Editing a minibinder against a TlpA family protein disulfide reductase

The starting design is a 63-residue minibinder that lays two helices against a TlpA family protein disulfide reductase, or possibly one domain of it, from a Vulcanimicrobiota bacterium. All structures and binding effects here are computed predictions, not laboratory measurements.

Target sequence: MPRALVIAALVFLSGCYNAPDPGKAGNGGGPGALAGAPAQSFDVRRTDGRTDSLARHRGQVVLMNLWATWCPPCREEMPALQRFARENAGKVVVLGVDQGESSAAAAAFARQFGVTFPILVDEQQQYGRAYQGIGLPTTVIVARDGRVVRGIDGALTLEQMRAAVAPALAAK

Starting design: MKITIEELMEIYSIYYPEFTEIARALRNSDDPKDQKEYKDMLELVKLFEYEYKKLYQIYEAQQ

Target residues are labelled as such throughout; all others are the binder's. From helix 1, Y16 rests on target W70 and P73, while A23, R24 and R27 gather around target I134, with R27 also forming a salt bridge to target D153. Helix 2 adds Y38 and L42 against target I134, and E49, Y52, K53 and Y56 around target W70. The first running best is this design.

Can L44→I + Y52→K + Q57→H be regarded as beneficial for predicted binding? No, it is detrimental. Of these helix 2 residues, only Y52 has steady contacts beforehand, with target W70 and P72. The variant cannot be placed reliably, so the cause is unclear.

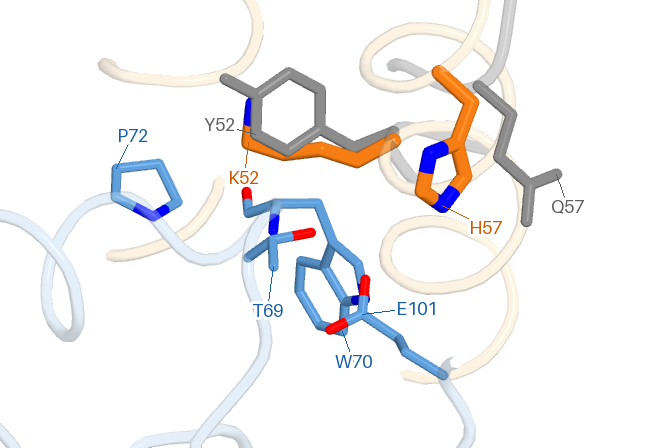
Y52→K and Q57→H near target T69, W70 and P72, with old side chains gray, new ones orange and target residues blue. The close-ups each come from a single predicted structure, whose polar contacts are dashed; the text goes by what most predictions agree on, which may be fewer bonds.

Would D34→E + Y38→A + E49→K give a stronger or weaker predicted binder? Much weaker, with no dependable pose. In helix 2, D34 only grazes target P20, but Y38 covers target I134, and E49 lies against target W70 while hydrogen-bonding to target Q132. Removing the ring or reversing the charge could each be costly.

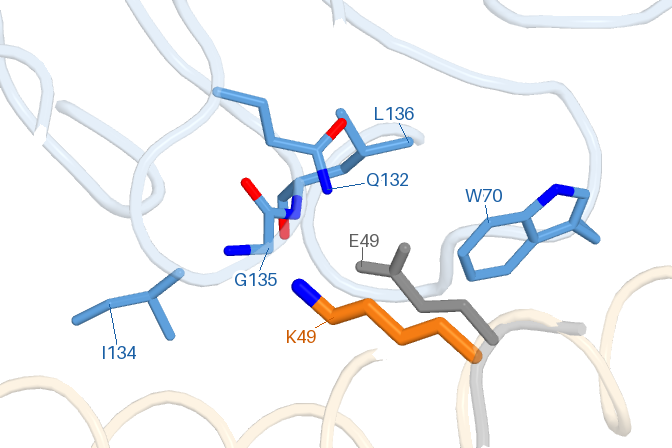
E49→K, laid onto the earlier pose, near target W70, Q132 and I134.

Does Q57→H alone weaken or strengthen the modelled association? It does neither. Both glutamine and histidine lack a steady target contact at this helix 2 position.

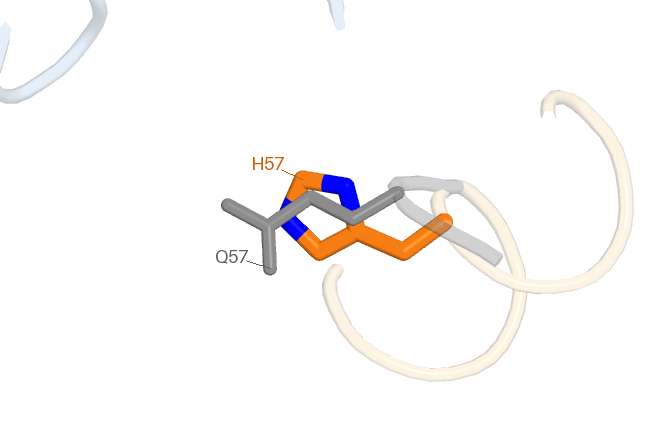
Q57→H, with no target residue close enough to draw.

Is R24→H + Y52→K a predicted gain in affinity? No, it reduces affinity. The edits replace the arginine lying across target I134 and D153 and the tyrosine against target W70 and P72. The resulting pose is too uncertain to apportion blame.

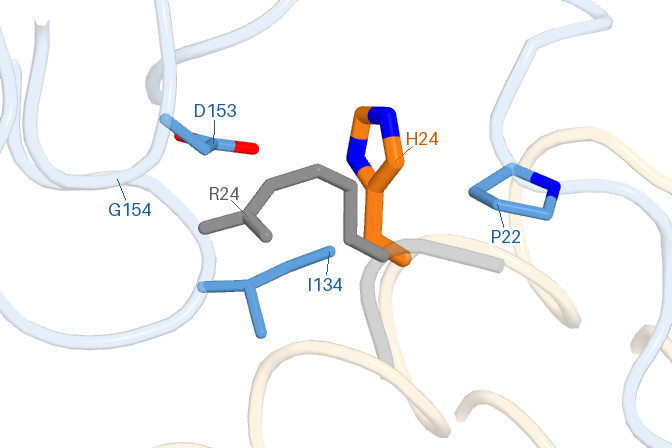
R24→H near target I134, D153 and G154.

Relative to the running best, is F48→I + Y52→K + Q57→H predicted to be tighter or looser? Tighter, and it becomes the running best. The pose shifts: in helix 2, I48 meets target L10, where F48 only brushed target I7. K52 loses target P72 but stays against target W70 and hydrogen-bonds to its backbone, while H57 skims target A105. Y12, Y15 and F19 gain nonpolar contacts on the target's N-terminal helix. The first round differs only in having L44→I instead of F48→I, so the lysine's value seems to depend on its company.

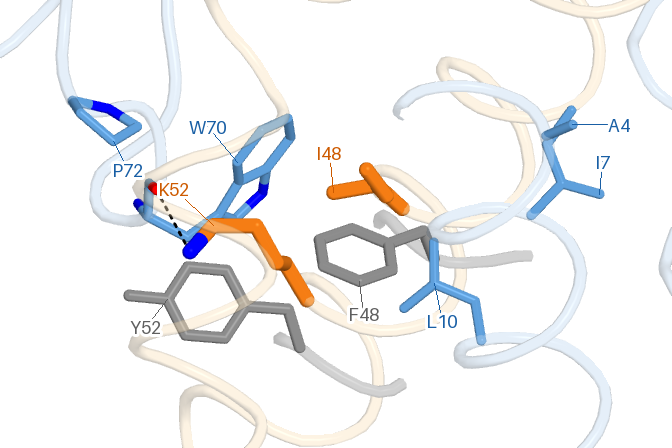
F48→I and Y52→K near target I7, L10, W70 and P72.

Is E37→V + K46→R beneficial for computed engagement? No, it is detrimental. In helix 2, V37 gives up the salt bridge to target R3, while R46, unlike the uninvolved lysine, bonds to the backbone of target G133 and I134. The pose moves, and R24 loses its own backbone bond to target I134.

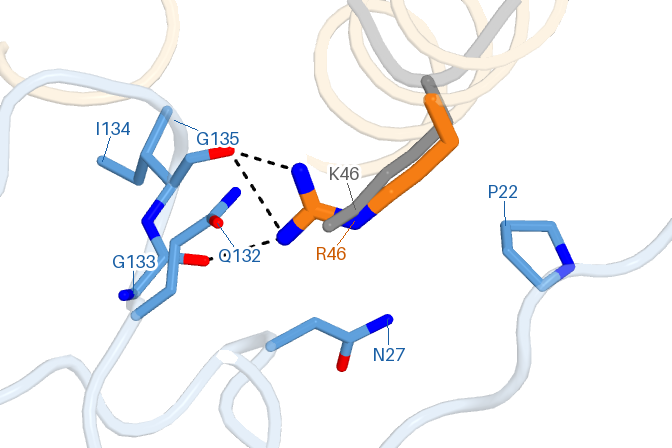
K46→R near target Q132, G133 and I134.

Would Y15→F + A23→Y + R27→V make a stronger or weaker predicted binder? Far weaker, without a trustworthy pose. In helix 1, Y15 originally contacts target V6, and A23 and R27 contact target I134. Tyrosine may crowd the space alanine fits, and valine cannot keep the salt bridge to target D153, but neither edit is isolated.

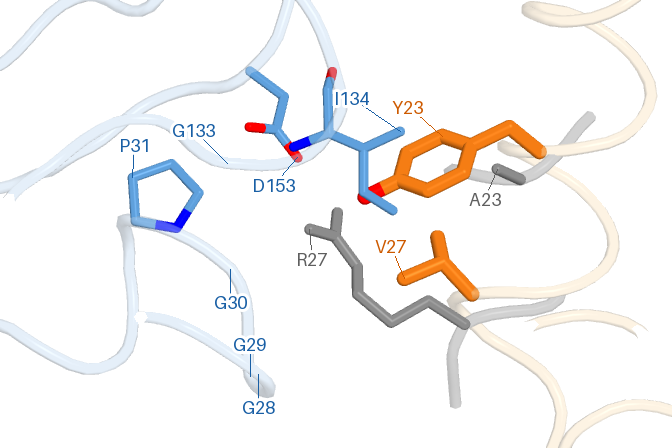
A23→Y and R27→V, laid onto the earlier pose, near target G133, I134 and D153.

Does K46→R alone weaken or strengthen the predicted association? Neither. Arginine reaches target Y17, A19 and P20 and bonds to the backbone of target P20, G133 and I134, yet the R24 backbone bond and E37 salt bridge disappear. Gains and losses may cancel. This points to E37→V, alone or in combination, in the earlier setback, though the lost salt bridge cannot by itself explain it.

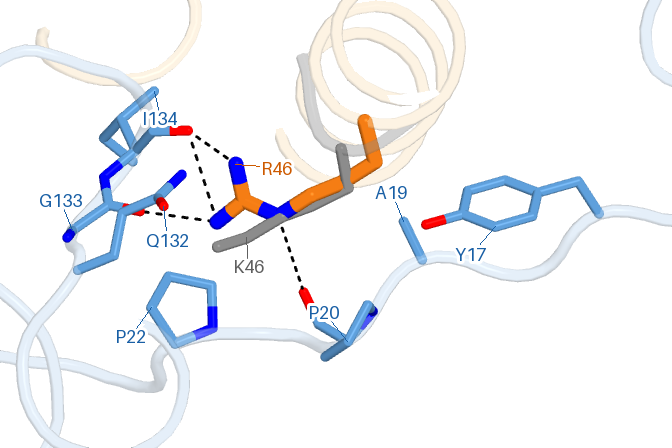
K46→R near target Y17, P20, G133 and I134.

Is Y56→W a predicted gain-of-affinity edit? Yes, affinity improves, and the edit is carried forward. Late in helix 2, tryptophan keeps tyrosine's contacts with target T69 and W70 and trades a hydrogen bond to target R75 for one to target T69. Its broader ring plausibly covers this patch better, although helix 1 contacts also rearrange.

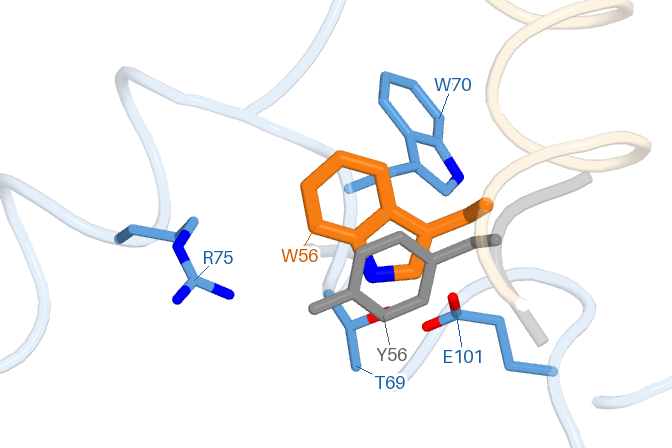
Y56→W near target T69, W70 and R75.

Is K46→I + E49→W + W56→T modelled as tighter or looser than the running best? Much looser, with no reliable placement. The edits replace the lysine now touching target P22, the glutamate bonded to target Q132 and the newly added ring. Disturbing two neighbours of target W70 together is a likely cause.

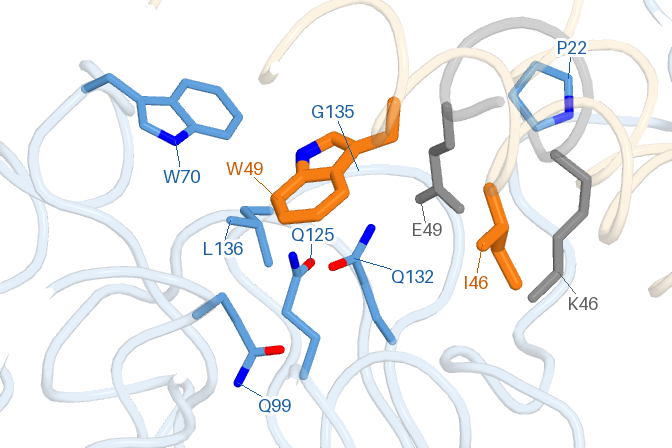
K46→I and E49→W near target P22, W70 and Q132.

Can R24→H alone be regarded as beneficial for predicted binding? No, it is strongly detrimental. Arginine in helix 1 bonds to the backbone of target I134 and lies against target I134 and D153; histidine hardly reaches either, and the pose shifts. The shorter, mostly neutral side chain probably suits this acidic neighbourhood poorly.

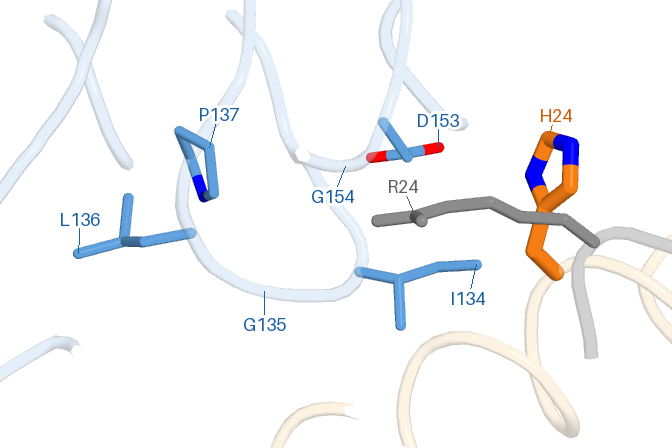
R24→H near target I134, G135 and D153.

Would K52→V give a stronger or weaker predicted binder? Much weaker. Valine still touches target W70 but cannot make lysine's hydrogen bond to its backbone. The binder shifts, and I11, Y12 and Y15 lose contacts with the target's N-terminal helix. Lysine's reach and polar tip may help hold this pose.

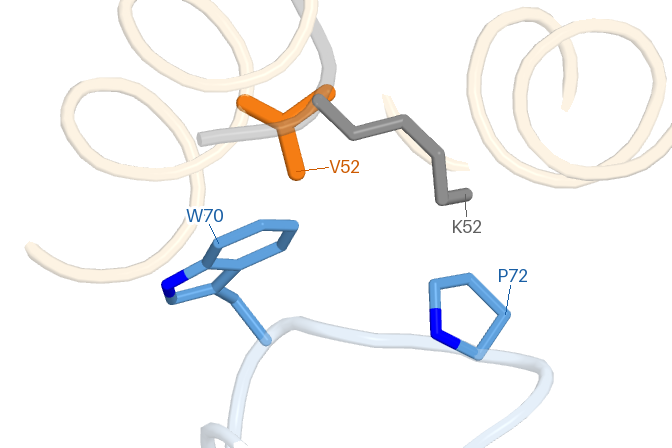
K52→V near target W70 and P72.

Does E18→F + Y38→L weaken or strengthen the computed association? It weakens it. In helix 1, F18 finds no steady partner to replace the glutamate's salt bridge with target R3, and L38 only skims target I134, which tyrosine covered. The pose moves, and either loss could contribute.

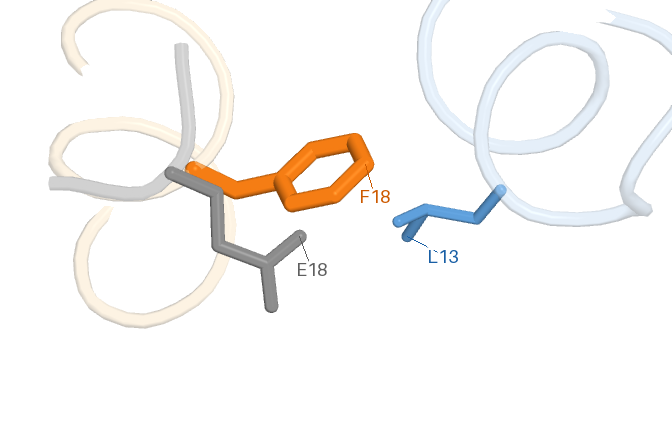
E18→F near target L13, with the old binder laid onto the new pose.

Is I3→L + E21→A a predicted gain in affinity? Yes, and the variant becomes the running best. Position 3, in the opening loop, moves from target S14 to target I7, while position 21 in helix 1 has no steady contact either way. In the shifted pose, L8 also meets target I7, and Y12 and Y15 meet target L10. A better nonpolar fit is plausible, but neither edit can claim sole credit.

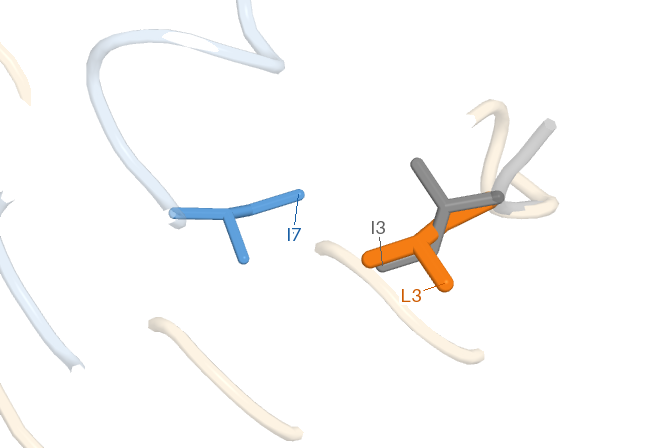
I3→L near target I7, with the old binder laid onto the new pose.

Against this running best, is R24→H + V45→I predicted to be tighter or looser? Looser. Histidine contacts target P20, I134 and D153 but lacks arginine's backbone bond to target I134. Position 45 in helix 2 remains marginal, grazing target I134 instead of target G135. Histidine is the likelier cause, given its earlier showing.

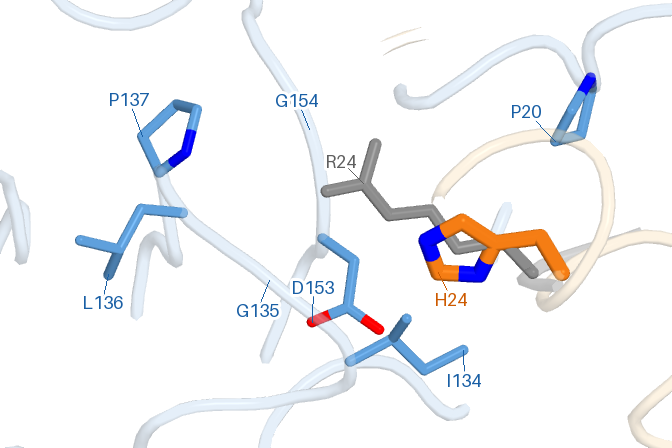
R24→H near target P20, I134 and D153.

Is T20→I beneficial for modelled engagement? No, it is strongly detrimental. In helix 1, isoleucine presses against target I134 and G135, which threonine only brushes. Meanwhile R24 loses its backbone bond, L3 leaves target I7, and E51 loses a salt bridge to target R3. The added bulk may displace more useful contacts.

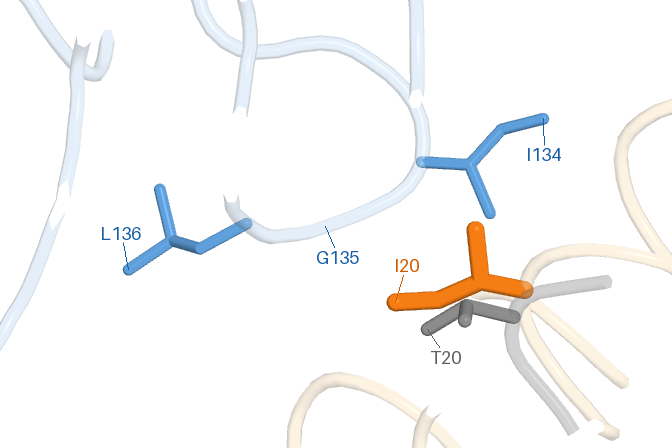
T20→I near target I134, G135 and L136.

Would P32→K + Y38→F + L47→M make a stronger or weaker predicted binder? Neither; it is comparable and is not kept. In helix 2, position 32 stays out of steady contact, and F38 retains target I134, suggesting the ring matters more than the hydroxyl. Position 47 moves from target M1 and V6 to target Y17 as the pose shifts.

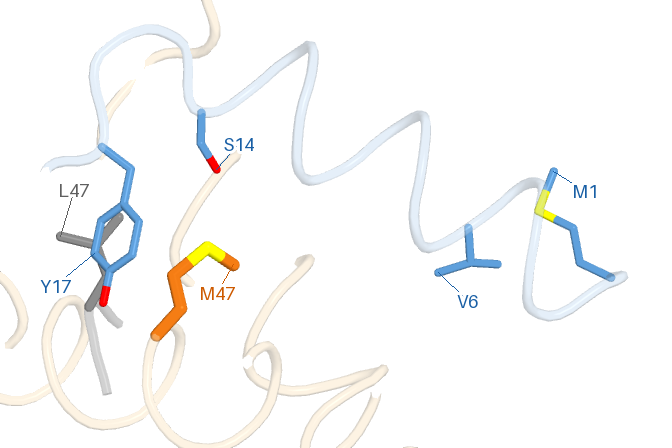
L47→M near target M1, V6 and Y17.

Does R24→H by itself weaken or strengthen this running best's predicted association? It weakens it greatly. The pose shifts, the backbone bond to target I134 disappears, and histidine again makes only faint contact with target I134 and D153, reinforcing the inference that arginine's reach matters.

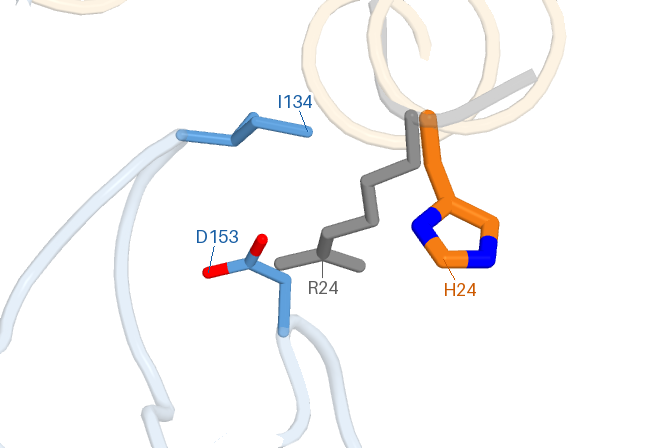
R24→H near target I134 and D153, with the old binder laid onto the new pose.

The best design overall carries I3→L + E21→A + F48→I + Y52→K + Y56→W + Q57→H. Its interface is confidently modelled, and it is predicted to bind far better than the start.

Final design: MKLTIEELMEIYSIYYPEFTAIARALRNSDDPKDQKEYKDMLELVKLIEYEKKKLWHIYEAQQ

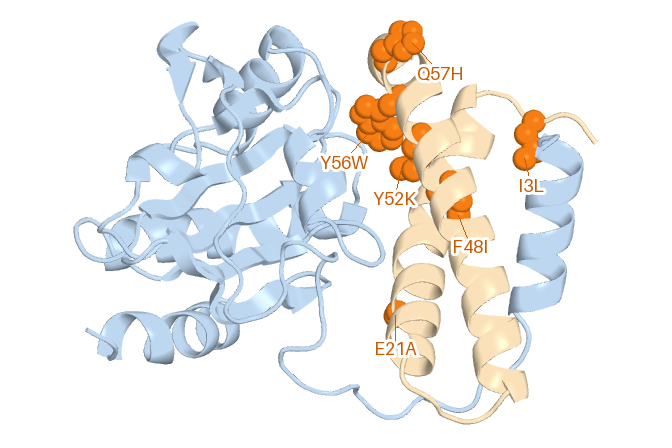
The final complex, with the target pale blue, the binder pale orange and side chains that differ from the start as orange spheres.

What does this target want from a binder? Around target W70, the predictions favor tryptophan over tyrosine at 56 and, in the final setting, lysine over valine at 52. Y16 and E49 stay in place there, bonding to the target L136 backbone and to target Q132, respectively. Around target I134 and D153, they favor arginine at 24 and a compact threonine at 20 and, less certainly because the edits come in groups, a small residue at 23, arginine at 27 and an aromatic ring at 38. The target's N-terminal helix takes nonpolar and aromatic side chains at 3, 8, 12, 15 and 19, though the exact pairings vary with the pose.

The predictions argue against histidine at 24, isoleucine at 20 and valine at 52, and tentatively against replacing E37 or E49. Extra contacts alone, as at 20 and 46, do not ensure a predicted gain when existing ones are lost.